# Side-chain swaps in a minibinder against an AraC-type protein

The target is an AraC-type DNA-binding protein from Paenibacillus, possibly a single domain of it.

Target: MEIPYAEGINVESVSLYVGVNRTHFTKQFSKAYGITPVQYIQQLKMGEAKRLLAQTGYTLSEIASSIGFPDLFSFSKAFKKNMGVAPKQYRSQLISGQRESND

Starting binder: SIEGVVKFVAKYLRSVLDSGGRIPREELKEFLSFVNLLVEVLRNEHNPTEVEKELRRLLEEMSSILSRVIEKGGISEDDVRALYRIVERILAQ

Here is the predicted structure of the unmutated complex.
């Protein structure tokens, strides 16, 4: 037998696995990256949004759609929460010569 | 990088498989949710590299298998073999 076979899903939820670092993905990820998996995904989406706002003429709706937001409102809320300013304001600040370029 | 994170995902899955595949259903659902979010990010990539395209395809295969495992409440030897193959291909990128 080349590949170990196991009954994969453990119906006895949390108390059966005690090898803490070996079992819970979110915990291992957070230890390795300093942020949660969900936070990582949001970080990727916001980074792409900043790039598109700075480097393209795409409308805010086009940007929202291109990074997986269902509508402009949800994108704008997430962007403002993450960046501190609305996407329209962020782009306007870049045009006025105030630029934040952090890699 | 997203490539590094996808490899982290593959290494985690390998450790689960190496330990006999025992994983709480809720933890597997959370893992699968993150895999699906990575697929979404790669699918929406404006100009994906060839590596990113391959990683997307491999994650899609992983997602498909894990979805069935959750639905069935168990994992078959065929599924384990397929998941190991996917992991190896990801880590080879």
């Amino acid at each position: 037998m080349e590949i170990p076979y196991a009954e994969g899903i453990n119906v006895e939820s949390v108390s059966l696995y005690v090898g803490v670092n070996r079992t819970h993905f979110t915990k291992q990820f957070s230890k390795a990256y300093g942020i949660t998996p969900v936070q990582y995904i949001q970080q990727l989406k916001m980074g792409e949004a900043k790039r598109l706002l700075a480097q393209t003429g795409y409308t805010l709706s086009e940007i929202a759609s291109s990074i997986g937001f269902p509508d402009l409102f949800s994108f704008s809320k997430a962007f403002k929460k993450n960046m501190g300013v609305a996407p329209k304001q962020y782009r306007s600040q870049l045009i006025s010569g105030q630029r934040e370029s952090n890699d | 990088s997203i490539e590094g994170v996808v490899k982290f995902v593959a290494k985690y899955l390998r450790s689960v498989l190496d330990s006999g595949g025992r994983i709480p259903r809720e933890e597997l659902k959370e893992f699968l949710s993150f895999v699906n979010l990575l697929v979404e990010v790669l699918r929406n990539e404006h100009n994906p590299t060839e590596v990113e395209k391959e990683l997307r395809r491999l994650l899609e295969e992983m997602s498909s298998i894990l979805s069935r495992v959750i639905e069935k409440g168990g994992i078959s030897e065929d599924d384990v073999r397929a998941l190991y193959r996917i992991v190896e291909r990801i880590l080879a990128q």

All structures and outcomes here are model predictions, untested by experiment.

## Arginine 22 to lysine, proline 24 to serine

The template, the best binder so far, is initially the starting sequence. Its loop residue Arg22 grazes target Asn10, while Pro24 has no lasting contact. Could these swaps cost it some grip?

Result: No, the predicted grip stays about the same, and the template stands. Lys22 makes no lasting contact, and Ser24 only brushes target Val11 and Arg22.

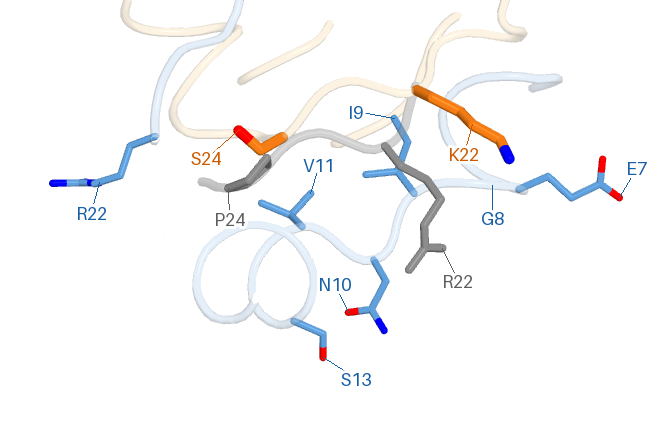
Swaps at binder positions 22 and 24 near target Asn10, Val11 and Arg22, with old side chains gray, new ones orange and target residues blue. Throughout, dashed lines are the polar contacts of just the one model drawn; only those that persist from model to model count as bonds in the text.

## Isoleucine 23 to leucine, proline 24 to aspartate

In the same loop, Ile23 skims target Asn10 and Pro24 is free. What's the verdict?

Result: Neutral. Predicted binding is essentially unchanged, so the template stays. The binder shifts and neither new residue holds a contact, suggesting this loop contributes little.

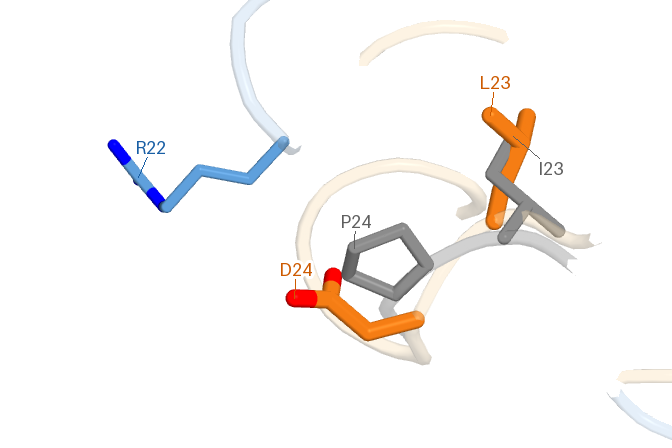
Isoleucine 23 to leucine and proline 24 to aspartate near target Arg22, with the old binder overlaid on the new pose.

## Leucine 37 to alanine

Leu37, in the binder's second helix, rests against target Ile41. Briefly: what does alanine do to binding?

Result: Improves it, by prediction, and this variant becomes the template. Ala37 still meets Ile41 as the binder shifts; a smaller side chain may let the helix settle better.

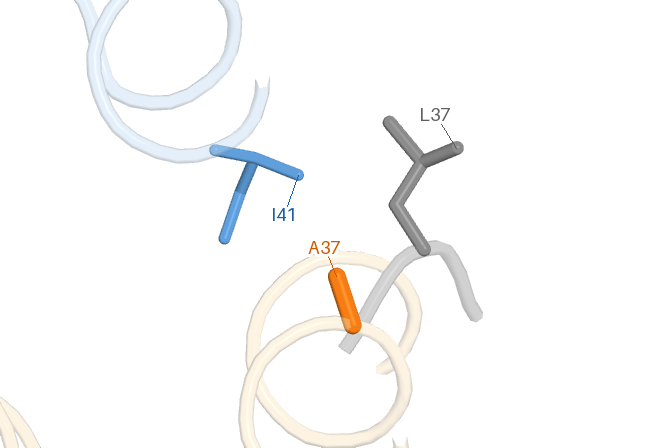
Leucine 37 to alanine beside target Ile41.

## Serine 1 to alanine, serine 19 to alanine

The binder's Ser1 brushes target Tyr40, and Ser19, in its first helix, brushes target Arg22. Could removing both hydroxyls loosen the grip?

Result: No, the modelled grip is much as before, and the template stays. Ala1 still grazes Tyr40 and Ala19 loses contact, so neither hydroxyl seems important.

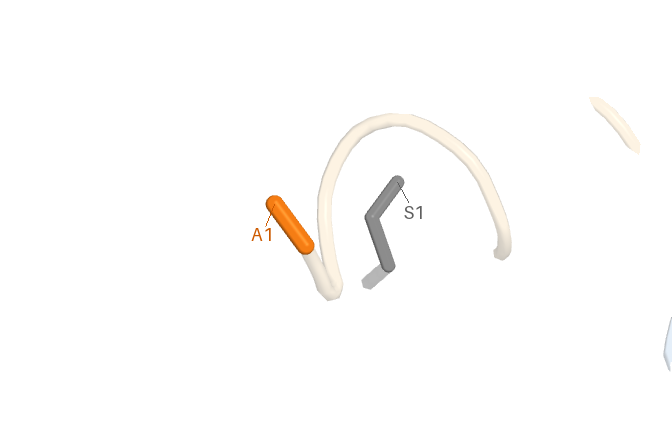
Serine 1 to alanine, with no target residue near enough to draw.

## Serine 1 to isoleucine, tyrosine 12 to methionine

Ser1 grazes target Tyr40, while Tyr12, in the first helix, leans on target Phe25 and Gln28. What's the verdict?

Result: Unfavourable, with much weaker predicted binding; the variant is dropped. Both replacements keep those neighbours in a shifted pose. Methionine may poorly imitate a flat aromatic ring, though Ile1 could share the blame.

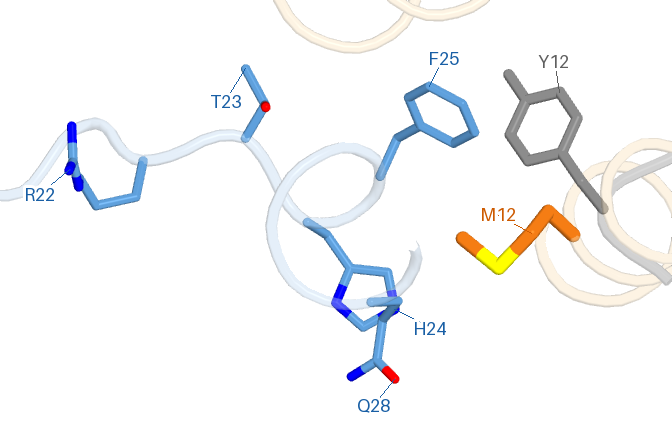
Tyrosine 12 to methionine near target Phe25 and Gln28.

## Phenylalanine 8 to asparagine, glutamate 27 to aspartate, glutamate 30 to leucine

The binder's Phe8 nestles among target Phe25, Gln28, Phe29, Ala32 and Tyr33. Glu27 hydrogen-bonds to target Thr23 and the His24 backbone, and Glu30 to target Thr26. Briefly: these swaps and binding?

Result: They impair it severely in the prediction, and are discarded. No reliable pose emerges. Small, polar asparagine probably suits the largely hydrophobic patch badly, but the other swaps may contribute.

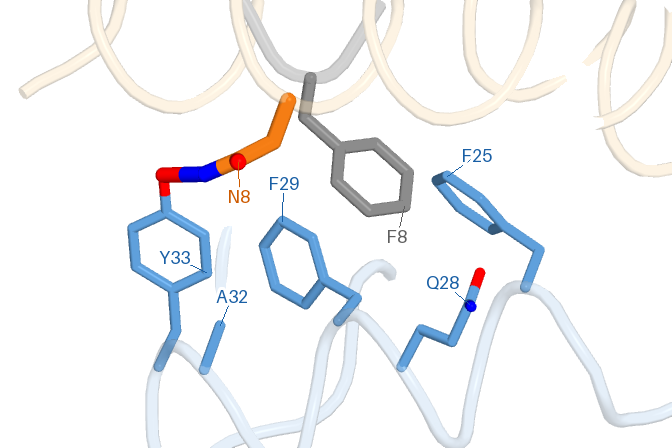
Phenylalanine 8 to asparagine, with target Phe25, Phe29 and Tyr33.

## Isoleucine 2 to valine, valine 9 to alanine, phenylalanine 34 to valine

The binder's Ile2 skims target Tyr40 and Leu44, and Val9 skims Phe25. Phe34, in the second helix, spans target Phe25, Phe29, Pro37, Tyr40 and Ile41. Could shrinking them cost some grip?

Result: Yes, the predicted grip loosens greatly, and the template stays. In a shifted pose, Val2 meets Leu44 and Ala9 still grazes Phe25, but Val34 reaches only Phe25 and Pro37. That lost hydrophobic coverage is the likeliest cause.

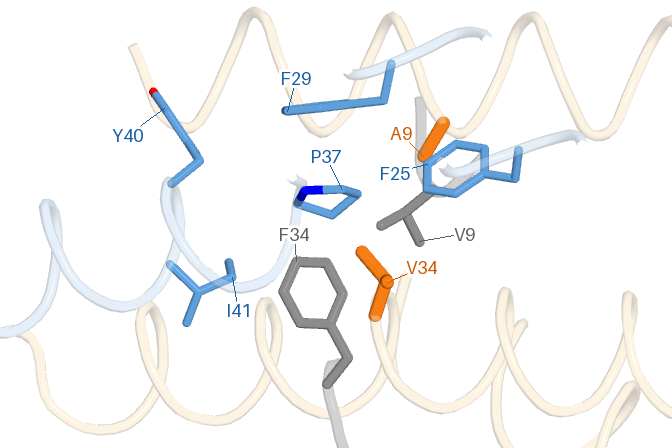
Phenylalanine 34 to valine and valine 9 to alanine, with target Phe25, Phe29 and Pro37.

## Phenylalanine 8 to leucine, phenylalanine 34 to valine, valine 41 to histidine

Both binder phenylalanines cover the target's aromatic patch, and Val41 presses on target Leu44. What's the verdict?

Result: Unfavourable, with far weaker computed binding, so the template stands. The binder has no dependable pose. Smaller greasy residues may be unable to replace both rings, and polar His41 may add to the damage.

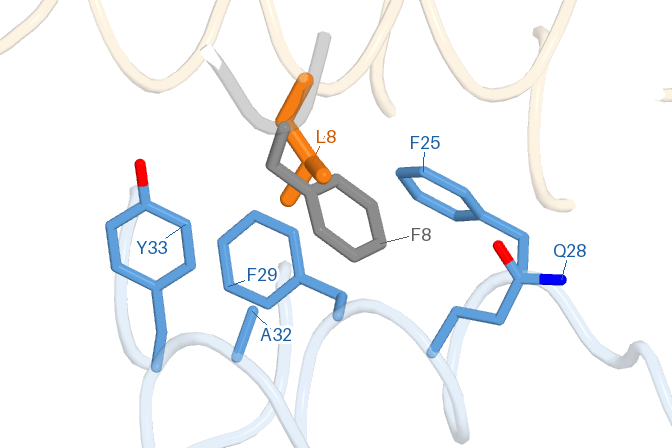
Phenylalanine 8 to leucine, with target Phe25, Phe29 and Tyr33.

## Asparagine 44 to arginine, glutamate 45 to arginine

Near the end of the second helix, Asn44 grazes target Glu48 and Ser66, and Glu45 sits near the similarly charged Glu48. Briefly: two arginines and binding?

Result: They improve it, by prediction, giving a new template. The binder shifts, and Arg44 hydrogen-bonds to the target's Ser65 backbone and lies against Ile67 and Gly68. Arg45 brushes target Leu44 and Glu48, while binder His46 gains a backbone hydrogen bond to Glu48. Longer reach and relief of charge repulsion may both help.

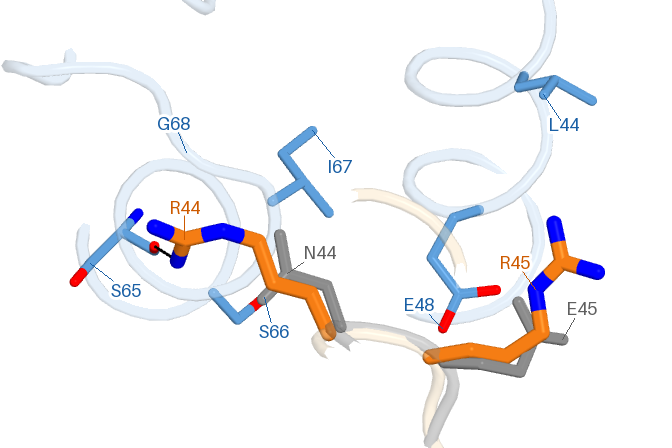
Asparagine 44 and glutamate 45 to arginine near target Glu48 and Ser65, with the old binder overlaid on the new pose.

## Glutamate 27 to aspartate

Glu27, in the second helix, now rests on target His24. Could a shorter acid cost some grip?

Result: No, the expected grip barely changes, and the template keeps glutamate. Asp27 settles against target Thr23 in a shifted pose, apparently an even trade.

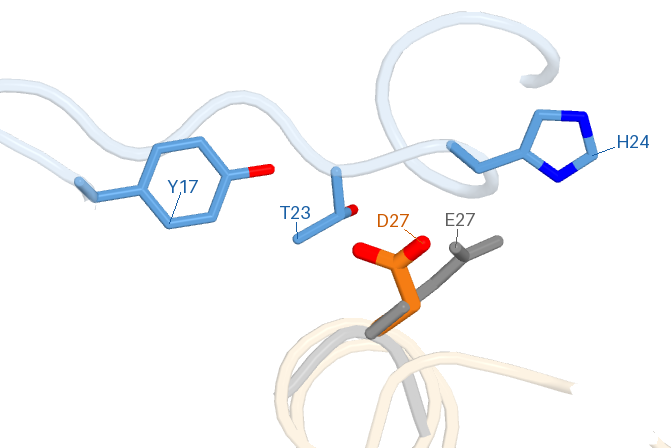
Glutamate 27 to aspartate near target Thr23 and His24, with the old binder overlaid on the new pose.

## Valine 5 to proline, glutamate 30 to aspartate, glutamate 40 to aspartate

The binder's Val5 touches target Phe29, Tyr33 and Tyr40. Glu30 hydrogen-bonds to target His24, and Glu40 has no stable partner. What's the verdict?

Result: Favourable: predicted binding improves, and this becomes the template. Pro5 rests on Tyr40, Asp30 loses contact, and Asp40 grazes target Lys45. In the shifted pose, the binder's Ser1 backbone hydrogen-bonds to Tyr40, and Glu27 to the Phe25 backbone. These bonds may help, but the contacts single out no swap.

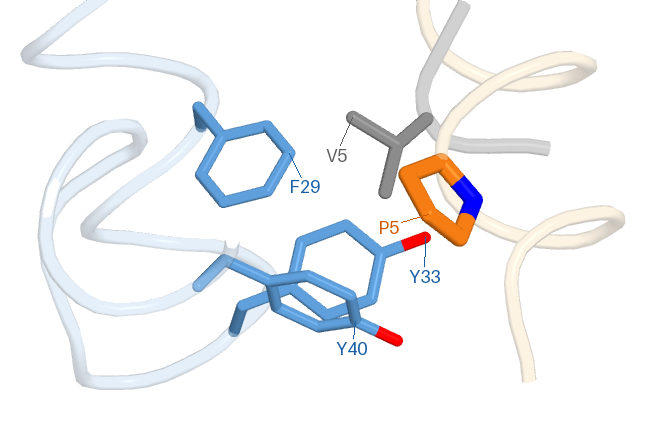
Valine 5 to proline beside target Phe29, Tyr33 and Tyr40.

## Glycine 21 to alanine, aspartate 40 to tyrosine

The binder's loop residue Gly21 skims target Gly8 and Ile9, and Asp40 skims Lys45. Briefly: larger side chains and binding?

Result: They impair it sharply in the model and are not kept. The binder shifts, Ala21 meets target Ile3, and Tyr40 lies on target Gly68, which Arg44 no longer reaches. The ring may displace the arginine, or the loop may need glycine's flexibility.

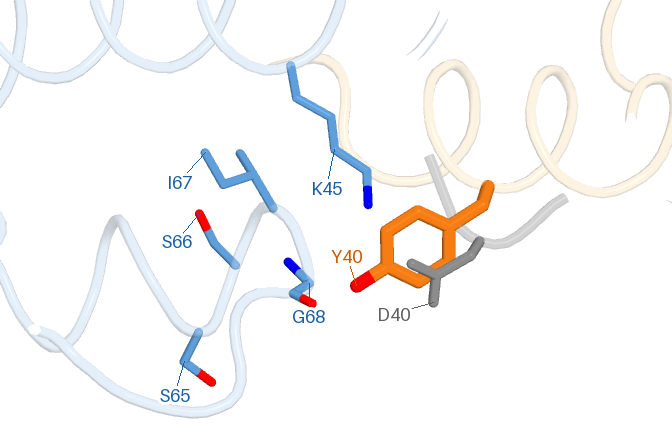
Aspartate 40 to tyrosine near target Lys45 and Gly68.

## Glycine 21 to phenylalanine, leucine 38 to valine, valine 69 to tyrosine

Gly21 and the third helix's Val69 both graze target Ile9, while Leu38 presses on target Ile41. Could these swaps cost some grip?

Result: Yes, the predicted grip loosens, so the template stays. The pose changes, neither new ring finds a lasting partner, and Val38 only skims Ile41. Reduced packing or the missing glycine could be responsible.

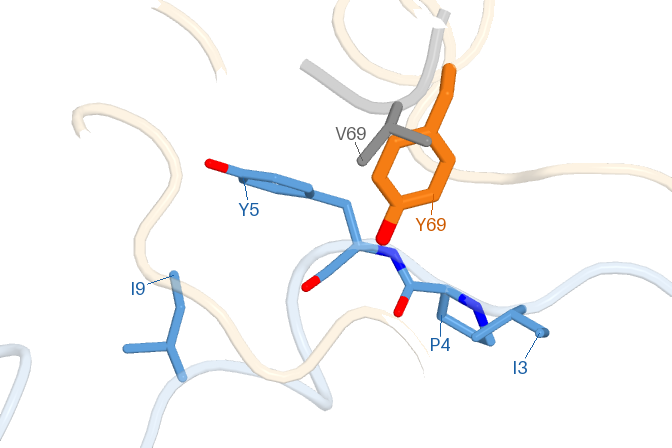
Valine 69 to tyrosine near target Ile3, Tyr5 and Ile9.

## Phenylalanine 8 to glutamate, valine 41 to alanine

The binder's Phe8 fills its aromatic niche, and Val41 contacts target Ile41 and Leu44. What's the verdict?

Result: Unfavourable, with much weaker predicted binding; the variant is set aside. Glu8 hydrogen-bonds to target Gln28 but loses Phe25, and Ala41 merely brushes Leu44. A hydrogen bond probably cannot repay burying a charge and losing hydrophobic contact.

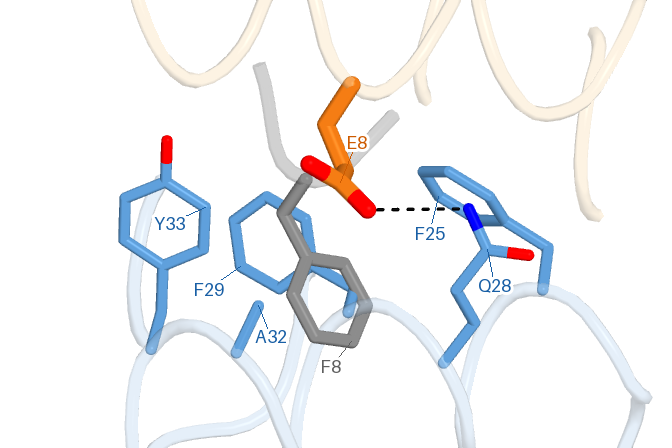
Phenylalanine 8 to glutamate, with target Phe25, Gln28 and Tyr33.

## Phenylalanine 31 to isoleucine, asparagine 47 to arginine

Phe31, in the second helix, leans on target Phe25, while the loop's Asn47 has no lasting contact. Briefly: these swaps and binding?

Result: They improve it, as modelled, making a new template. Ile31 keeps Phe25, and Arg47 stays free. Binder Val9 now presses on Phe25, and Tyr12 trades target Gln28 for a hydrogen bond to His24. Isoleucine may leave its neighbours more room, though Arg47's part is unresolved.

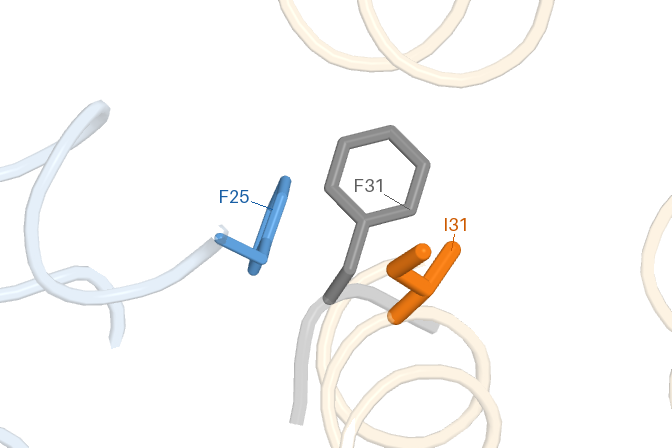
Phenylalanine 31 to isoleucine beside target Phe25.

## Phenylalanine 8 to aspartate, glutamate 27 to tyrosine

Phe8 occupies its usual niche, and Glu27 hydrogen-bonds to the backbone of target His24 and Phe25. Could these swaps cost some grip?

Result: Yes, the computed grip loosens, and the template stands. In a shifted pose, Asp8 retains only target Tyr33, with a hydrogen bond, and Tyr27 bonds to the target's Arg22 backbone instead. Losing the ring at position 8 plausibly outweighs these new bonds.

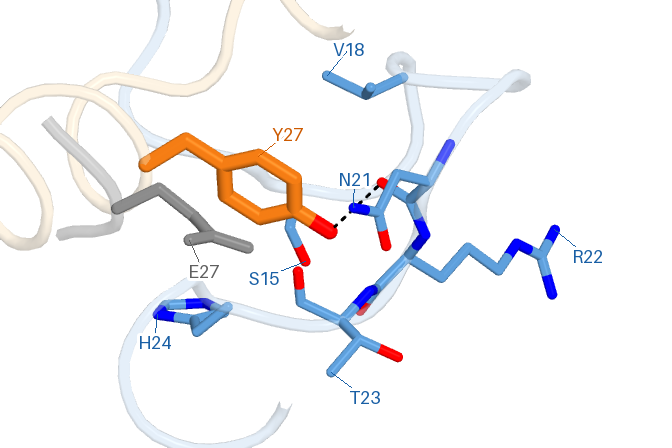
Glutamate 27 to tyrosine near target Arg22 and His24, with the old binder overlaid on the new pose.

## What the predictions favour

The best design carries Pro5, Asp30, Ile31, Ala37, Asp40, Arg44, Arg45 and Arg47. It has a confidently modelled interface and is predicted to bind far better than the start.

Final binder: SIEGPVKFVAKYLRSVLDSGGRIPREELKDILSFVNALVDVLRRRHRPTEVEKELRRLLEEMSSILSRVIEKGGISEDDVRALYRIVERILAQ

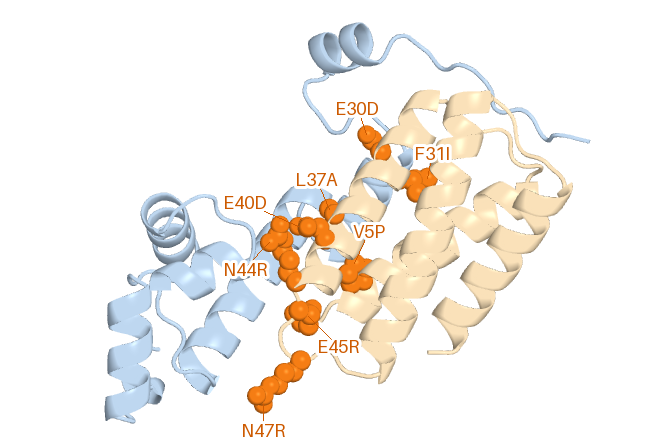
The final complex, with the target pale blue, the binder pale orange and changed side chains as orange spheres.

The predictions favour aromatic binder residues at 8, 12 and 34, around target Phe25 and its neighbours. Every variant replacing one fares worse, though always alongside other swaps. Nonpolar Pro5, Ile31, Leu38 and Val41 complete this face, with small Ala37 against target Ile41.

At one edge, the models favour acids at binder positions 27 and 30, hydrogen-bonding around target Thr23 to Thr26. At the other, they favour Arg44 reaching the target's Ser65 backbone and Arg45 forming a salt bridge with Glu48.

They argue against polar or charged residues at binder position 8 and an acid facing target Glu48 and, less firmly, against shrinking the side chains at 38 and 41 or adding bulk at 21 and 40.